The target was bacterial ribosome-binding factor A.

Target sequence: MASIKGKNPSQRQLRVGEELRHILVEVFSHQHSGDDLLDKIPITITEVRISPDFQNATVFVLPLGGQHLAEILSALKEKAWYFRKEVAKHLKIRVTPRLVFQADLSFDEAQRIERLLSSAKVKRDIAKEE

Starting binder sequence: QAEEALSRVLRALRQVASPSPEDLAAMGIDPDDDRDVARFAIRLMQGDPPVSEFLRLLIKVFGPEEARELFAALHRLAFEILERRRRREEEEEQ

Computed backbone of the complex, before any changes:
């Protein structure tokens, strides 16, 4: 969660990121990538962050039920060329960004933080009793 | 089953908080009306509201363990509805 020390995303970065997210949702809904796992398990696109130079887009994904995450990320990496090609059909910018797929870890990070806070609270409560 | 889970989520979110208007525009839906529940599931999978913001809200209200299970149910429901719509559209074009 460390914020990058630098400029916040520009309005254009935010707009392109959101436009790209909507396009990717459509592409994933109709994709025939040729990979059985990607075609079998529904994958949600939760967020897209585009780099300041618009050359790279980080795509955060959540597979249904969290199953096969490592295999799905590997398959997405191998098929990134296909998804980039499909995205290019919808974008009206000179160069379509490269797609980098990462897992959305919102639930996992929240669980980790909750467990840490619960443990610290219990230790404080026990210390006070003594 | 999935529809019941989504109805419980929408009812709970409505009771516990008045989230921002952008979040609740999608939740101006009657959780006891199956058509409204289905409409919300479809909009969510189409990215409205933004999925990352919806996940944050679920985690805040239900905690991460229950939020994960609830989102999986929502995800499954929305996927099944969109697949039925796609098949009907293909049949009508033929």
């Amino acid at each position: 969660m460390a914020s990058i020390k630098g400029k916040n995303p520009s309005q254009r970065q935010l707009r392109v990121g959101e436009e790209l997210r909507h396009i990717l949702v459509e592409v994933f809904s109709h994709q025939h990538s040729g990979d059985d796992l990607l075609d079998k398990i529904p994958i949600t696109i939760t967020e897209v962050r585009i780099s300041p130079d618009f050359q790279n887009a980080t795509v955060f994904v959540l597979p249904l039920g969290g199953q096969h995450l490592a295999e799905i990320l590997s398959a997405l990496k191998e098929k990134a060329w296909y998804f980039r090609k499909e995205v290019a059909k919808h974008l009206k910018i000179r160069v379509t960004p490269r797609l980098v797929f990462q897992a959305d870890l919102s639930f996992d990070e929240a669980q980790r933080i909750e467990r840490l806070l619960s443990s610290a609270k219990v230790k404080r409560d026990i210390a006070k009793e003594e | 089953q999935a529809e019941e889970a989504l109805s419980r989520v929408l009812r709970a979110l409505r009771q516990v908080a008045s989230p921002s208007p952008e979040d609740l525009a999608a939740m101006g839906i009657d959780p006891d009306d199956d058509r409204d529940v289905a409409r919300f599931a479809i909009r969510l999978m189409q990215g409205d509201p933004p999925v990352s913001e919806f996940l944050r809200l679920l985690i805040k209200v239900f905690g991460p363990e229950e939020a994960r299970e609830l989102f999986a149910a929502l995800h499954r429901l929305a996927f099944e509805i969109l697949e039925r719509r796609r098949r009907r559209e293909e049949e009508e074009e033929q």

All structures and binding outcomes described here came from computation, and none was measured.

The first variant combined the binder mutations L55F and P64E. L55, in helix 4, lay against the target's F107, while P64, in helix 5, rested on target A110, Q111 and E114. The predicted verdict on binding was unfavorable. The variant could not be placed reliably on the target, so its contacts were unknown. Glutamate near target E114 may have been repelled, although the bulkier phenylalanine could also have been responsible.

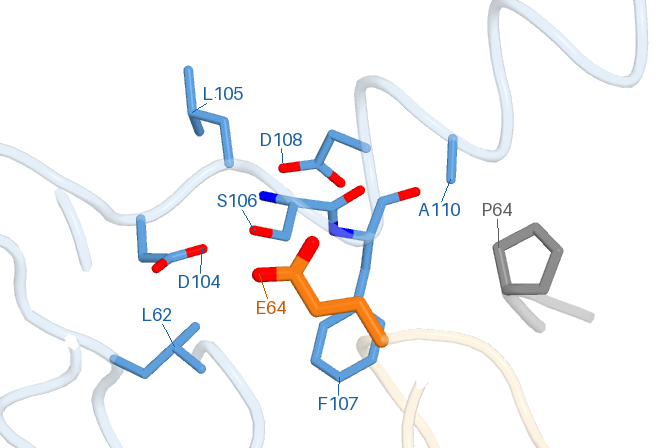
P64E laid onto the earlier design's pose near target F107, D108 and A110, with the old side chain gray, the new one orange and target residues blue. Throughout, dashed lines are the polar contacts of just the one model drawn; a bond that most other predictions lack is treated as absent in the text.

The next variant paired L55F with E65Q, changing the leucine beside target F107 and a helix 5 glutamate that only grazed target Q111. It was a predicted regression from the starting design. Again no dependable complex emerged. The recurrence of L55F suggested that a rigid ring fitted poorly beside target F107, but the mutation was never tested alone.

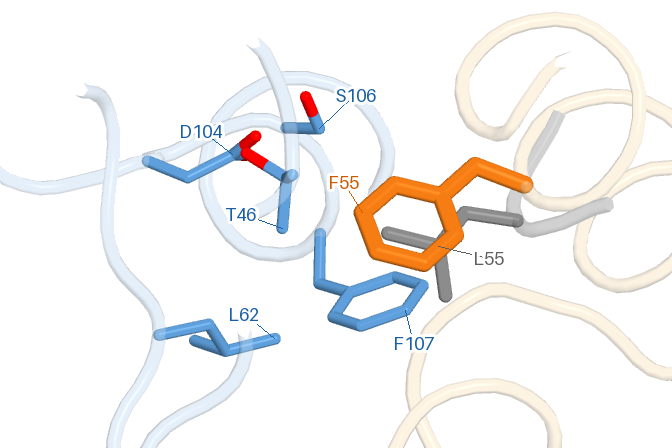
L55F with target T46, L62, D104, S106 and F107.

Q46L, V51P and H75D were tried together. Binder Q46, in helix 3, brushed target H22 and V25, and V51, in helix 4, sat against target T44 and T46. H75, in helix 5, touched target P42, I43, T44 and L64 and hydrogen-bonded to T44. These mutations were predicted to hinder binding, and the binder's position became uncertain. Proline may have distorted helix 4, or aspartate may have placed a charge in a partly nonpolar site.

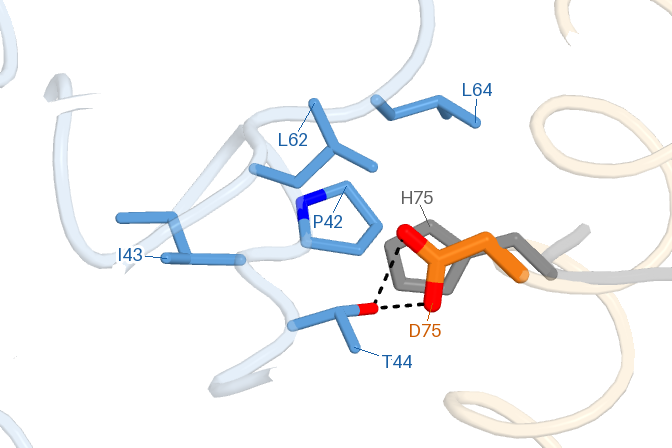
H75D with target P42, I43, T44, L62 and L64.

P64E was then combined with A67S, altering the proline on target A110, Q111 and E114 and a helix 5 alanine against target F107. Predicted affinity was lower than that of the starting design. No trustworthy pose was found. Besides the possible charge repulsion, serine brought a hydroxyl to an aromatic surface that probably suited a methyl group better.

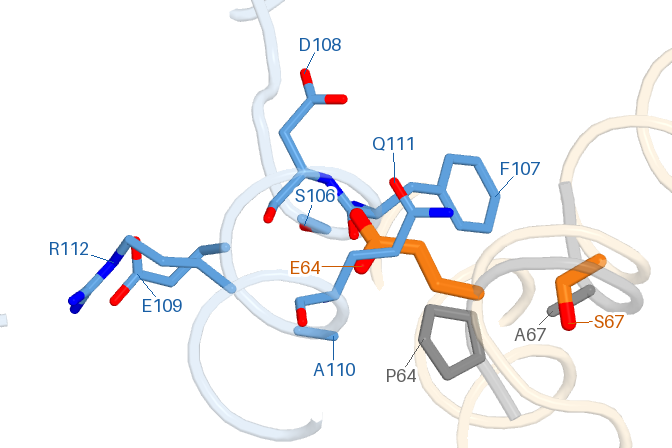
P64E and A67S laid onto the earlier design's pose near target F107, D108, A110 and Q111.

Another variant carried M45Q and V51Y. M45, in helix 3, made only glancing contact with target V25 and T44, whereas V51 leaned on target T44 and T46. The modelled outcome for engagement of the target was a loss, with no well-defined complex. Tyrosine may have been too large for the space against the target's strand, though M45Q could have contributed.

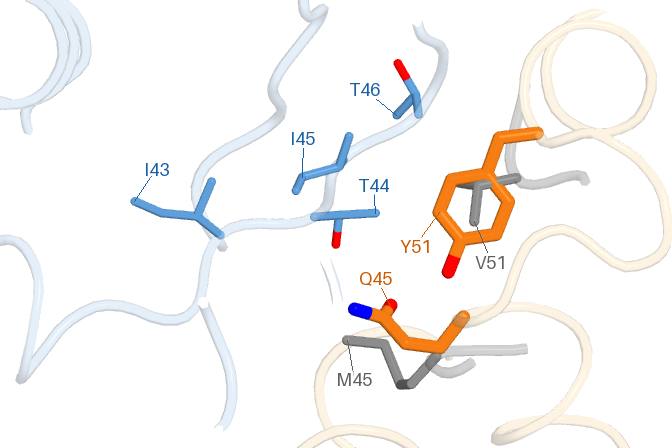
V51Y and M45Q with target I43, T44, I45 and T46.

P64E was next joined by E65A, changing the proline on target A110, Q111 and E114 and the glutamate that skimmed Q111. The computed verdict was unfavorable, and the pose was unresolved. Removing the neighboring negative charge had not rescued the design. P64E had now accompanied losses with different partners, which strengthened the suspicion against it.

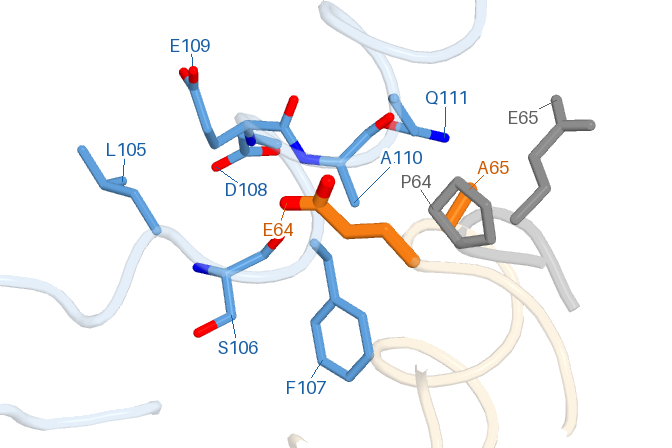
P64E and E65A laid onto the earlier design's pose near target F107, D108, A110 and Q111.

The following variant combined P64A with F79W. Both sites were in helix 5, with P64 against target A110, Q111 and E114 and F79 against target P42. This was a predicted improvement on the starting design, and both mutations were carried forward. A64 kept contact with target A110 and Q111 and hydrogen-bonded through its backbone to E114, although binder R68 lost its hydrogen bond to Q111. W79 still lay on target P42. Unlike proline, alanine has a backbone NH to donate, which may have helped, as may tryptophan's broader ring.

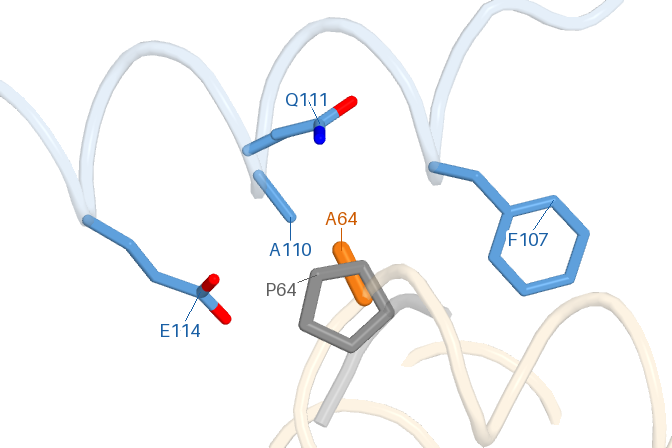
P64A with target F107, A110, Q111 and E114.

V51L and I59V were then introduced into helix 4, where V51 met target T44 and T46, and I59 met target S106, F107 and A110. The pair was predicted to hinder binding severely relative to the best design so far. The complex could not be modelled with confidence. Lengthening one side chain and shortening the other may have spoiled the fit of this helix.

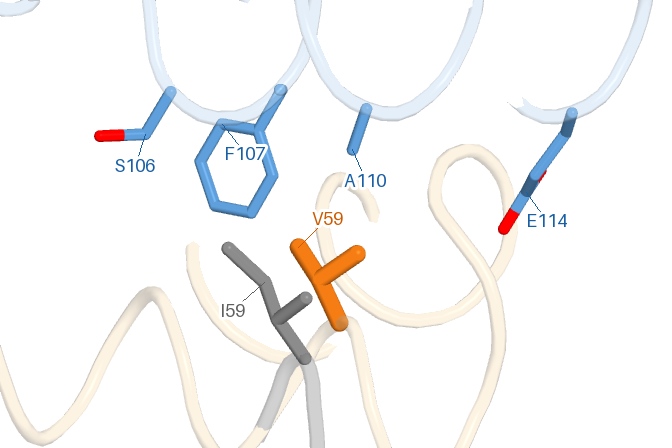
I59V with target S106, F107, A110 and E114.

I59V was also tried with R86N, changing the isoleucine on target S106, F107 and A110 and a helix 5 arginine that scarcely reached target S29. Predicted affinity was far lower, with no reliable pose. Since R86 was peripheral and I59V was common to both large losses, isoleucine's extra carbon probably mattered for filling the space beside target F107.

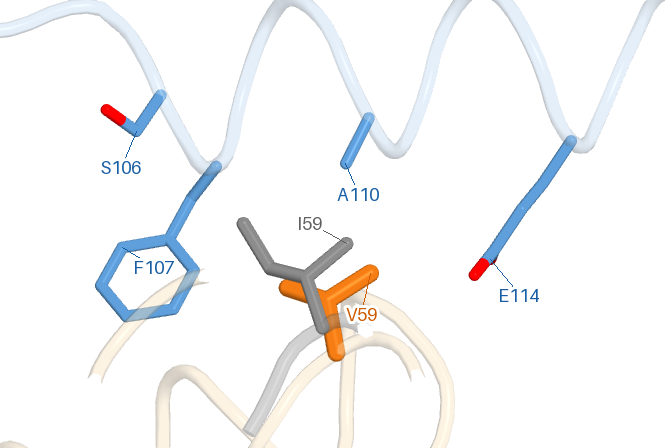
I59V, from the variant containing R86N, with target S106, F107, A110 and E114.

A67G and R76K altered the alanine against target F107 and a helix 5 arginine against target L64. The computed outcome for target engagement was a loss, and the binder's placement was uncertain. Glycine removed the contacting methyl group and tends to destabilize helices, making it a plausible cause, though the lysine could not be excluded.

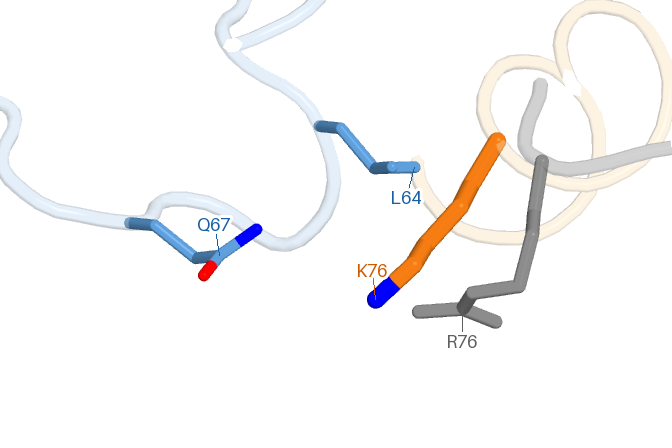
R76K laid onto the earlier design's pose near target L64 and Q67.

The next variant carried A64E and A72S. Binder A64 touched target A110 and Q111 and hydrogen-bonded to E114, while A72, further along helix 5, lightly touched target L64 and G65. The predicted verdict was strongly unfavorable. No credible pose remained. Glutamate at binder position 64 had fared poorly whether it replaced proline or alanine, consistent with repulsion from target E114.

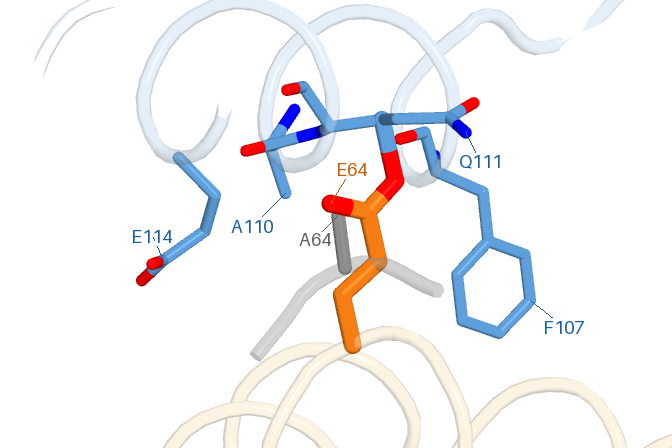
A64E with target F107, A110, Q111 and E114.

V51T and A67K changed the valine on target T44 and T46 and the alanine on target F107. The result was a large predicted regression from the best design so far, without a dependable structure. Threonine retained valine's shape but added polarity, while lysine put a long, charged chain where a methyl had fitted. Either could have disturbed nonpolar packing.

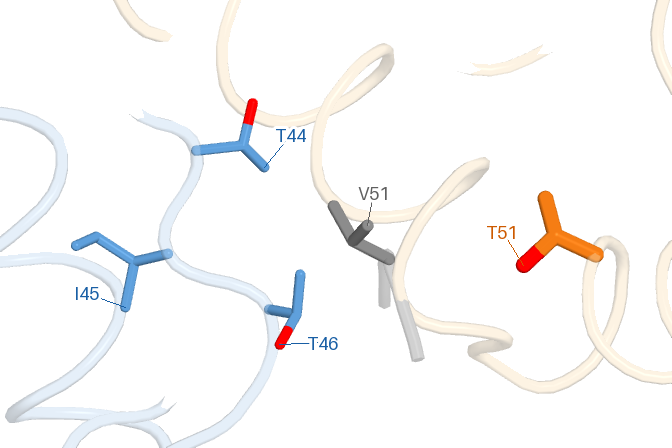
V51T laid onto the earlier design's pose near target T44, I45 and T46.

S52R, L55Q and H75Q were introduced together. S52, in helix 4, grazed target T46 and E47, and L55 lay on target F107. H75 contacted target P42, I43, T44 and L64, with a hydrogen bond to T44. The combination was predicted to help binding and became the best design so far.

R52 lay along target T46 and E47, hydrogen-bonded to T46 and formed salt bridges with E47 and D104, despite the like charge of target R49 nearby. Q55 kept the contact with target F107 and added a hydrogen bond to D104. Q75 hydrogen-bonded to target T44 and the backbone of L62 while still touching L64. Elsewhere, binder Q46 settled against target V25, R68 regained its bond to target Q111, and I59 lost contact with target S106. The gain plausibly came from better matching of the target's polar groups, with flexible, neutral glutamines fitting where phenylalanine and aspartate may not have. No single mutation could be credited.

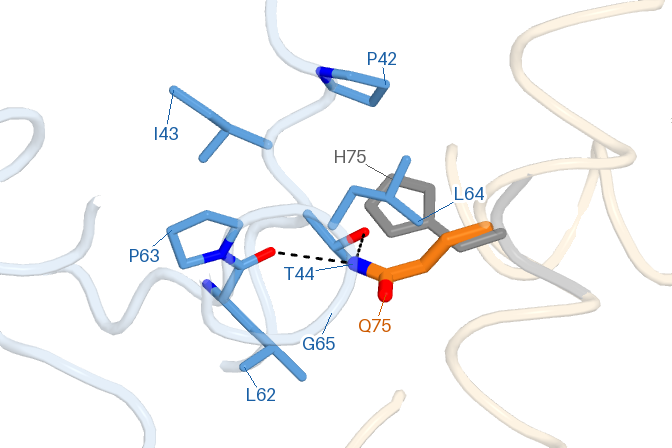
H75Q with target P42, I43, T44, L62 and L64.

P19E and M45N came next. P19, in helix 1, had no persistent target contact, while M45 by now rested on target T44. Predicted affinity was higher, and both mutations were kept. E19 stayed off the interface, and N45 only brushed target V25 and T44. Binder Q46 replaced G47 in making a backbone hydrogen bond to target R21 but left V25, while F71 gained contact with target T44 and R52 packed less against target T46. These small shifts did not clearly explain the gain.

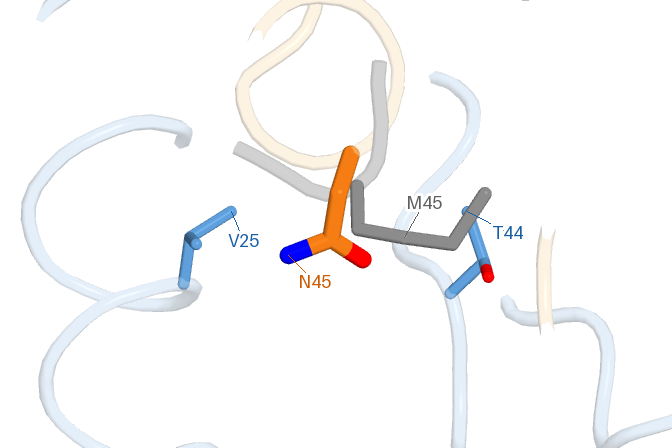
M45N with target V25 and T44.

V9A, in helix 1, and A38R, in helix 3, changed residues that had no steady contact with the target. The modelled outcome for target engagement was essentially no change, and neither was retained. The new side chains also stayed clear of the target. Binder F71 lost its contact with target T44, apparently at little cost.

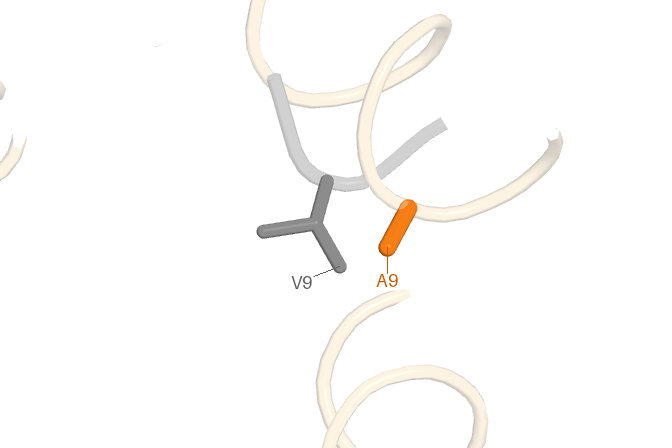
V9A, with no target residue close enough to be drawn.

L10R was combined with R76Q. L10, in helix 1, made no lasting target contact, and R76 lay against target L64. The predicted verdict was favorable, and this became the best design so far. R10 remained off the interface and Q76 still touched target L64, so the contacts did not explain the improvement. A neutral side chain might have suited that leucine better than arginine or lysine, but L10R could equally have acted indirectly.

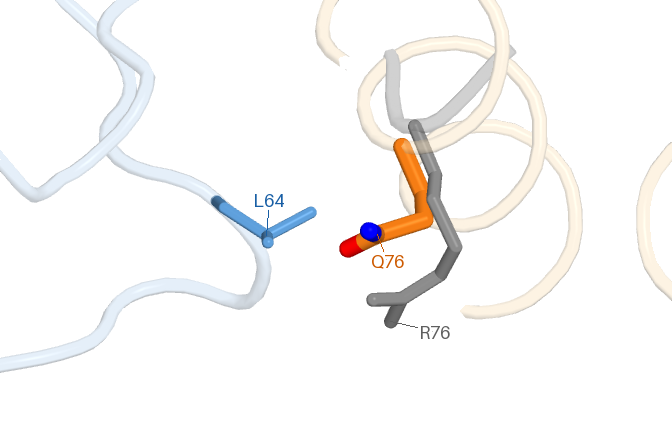
R76Q with target L64.

Another variant carried V51S and R68K. V51 now sat against target T46. R68, in helix 5, lay on target F107, formed a salt bridge with D108 and hydrogen-bonded to Q111. This was a predicted regression from the best design so far. S51 still touched target T46, and K68 preserved the F107 contact and the salt bridge, but the bond to Q111 disappeared. Binder Q55 also lost a hydrogen bond it had acquired to target S106. Lysine probably could not serve as many partners as arginine's branched tip, and serine offered less nonpolar surface than valine.

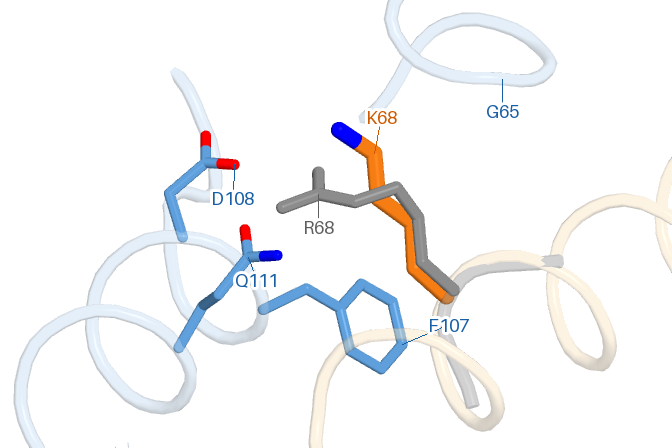
R68K with target G65, F107, D108 and Q111.

G47P was paired with R52H. G47, in a binder loop, skimmed target R21. R52 hydrogen-bonded to target T46, lay on E47 and formed salt bridges with E47 and D104, close to R49. These mutations were predicted to hinder binding greatly and were not kept. P47 touched target H22, while H52 stayed against target E47 and made a backbone-to-backbone hydrogen bond with T46, but the salt bridges were gone. Binder Q55 gained contact with target T46 and lost its bond to S106. The shorter, largely uncharged histidine probably served this acidic site poorly, although proline may also have strained the loop.

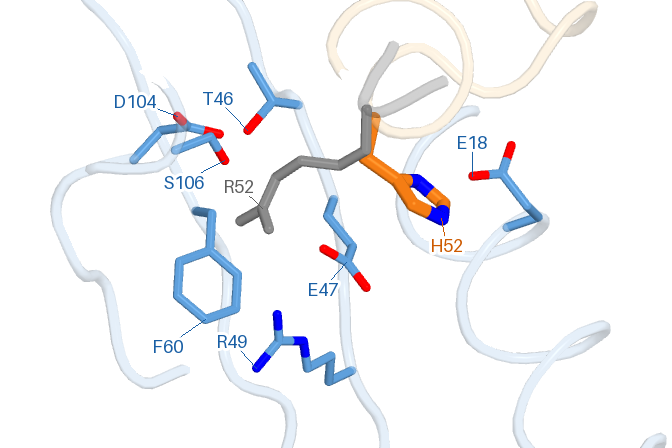
R52H with target T46, E47, R49 and D104.

The best design overall carried L10R, P19E, M45N, S52R, L55Q, P64A, H75Q, R76Q and F79W. It was predicted to bind far better than the starting design, and its interface was modelled with confidence.

Final binder sequence: QAEEALSRVRRALRQVASESPEDLAAMGIDPDDDRDVARFAIRLNQGDPPVREFQRLLIKVFGAEEARELFAALQQLAWEILERRRRREEEEEQ

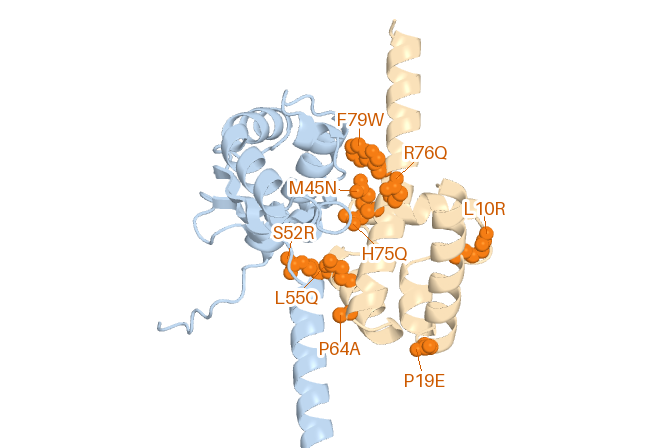
The final complex, with the target pale blue, the binder pale orange and the side chains that differ from the start as orange spheres.

The predictions favored a binder whose helices 4 and 5 surrounded target F107 with Q55, I59, A67, R68 and F71, the last also reaching target L62. They favored closely sized nonpolar residues: valine at 51 against target T46, isoleucine at 59, and alanine at 67. At binder position 64, alanine suited target A110 and Q111 and left a backbone NH available to E114.

Around these contacts, the predictions favored arginine at 52 for target E47 and D104, and at 68 for target D108 and Q111. Neutral hydrogen-bonding glutamines suited position 55, facing target D104 and S106, and position 75, facing target T44 and the L62 backbone. At the edges, binder Q46 met target R21 and V25, Q76 met target L64, and the aromatic W79 covered target P42.

The predictions argued most consistently against glutamate at 64, replacing V51 or A67, shortening I59, and phenylalanine at 55. They argued more tentatively against aspartate at 75 and against giving up either R52 or R68. Because mutations were always made in combination, each of these preferences remained an inference.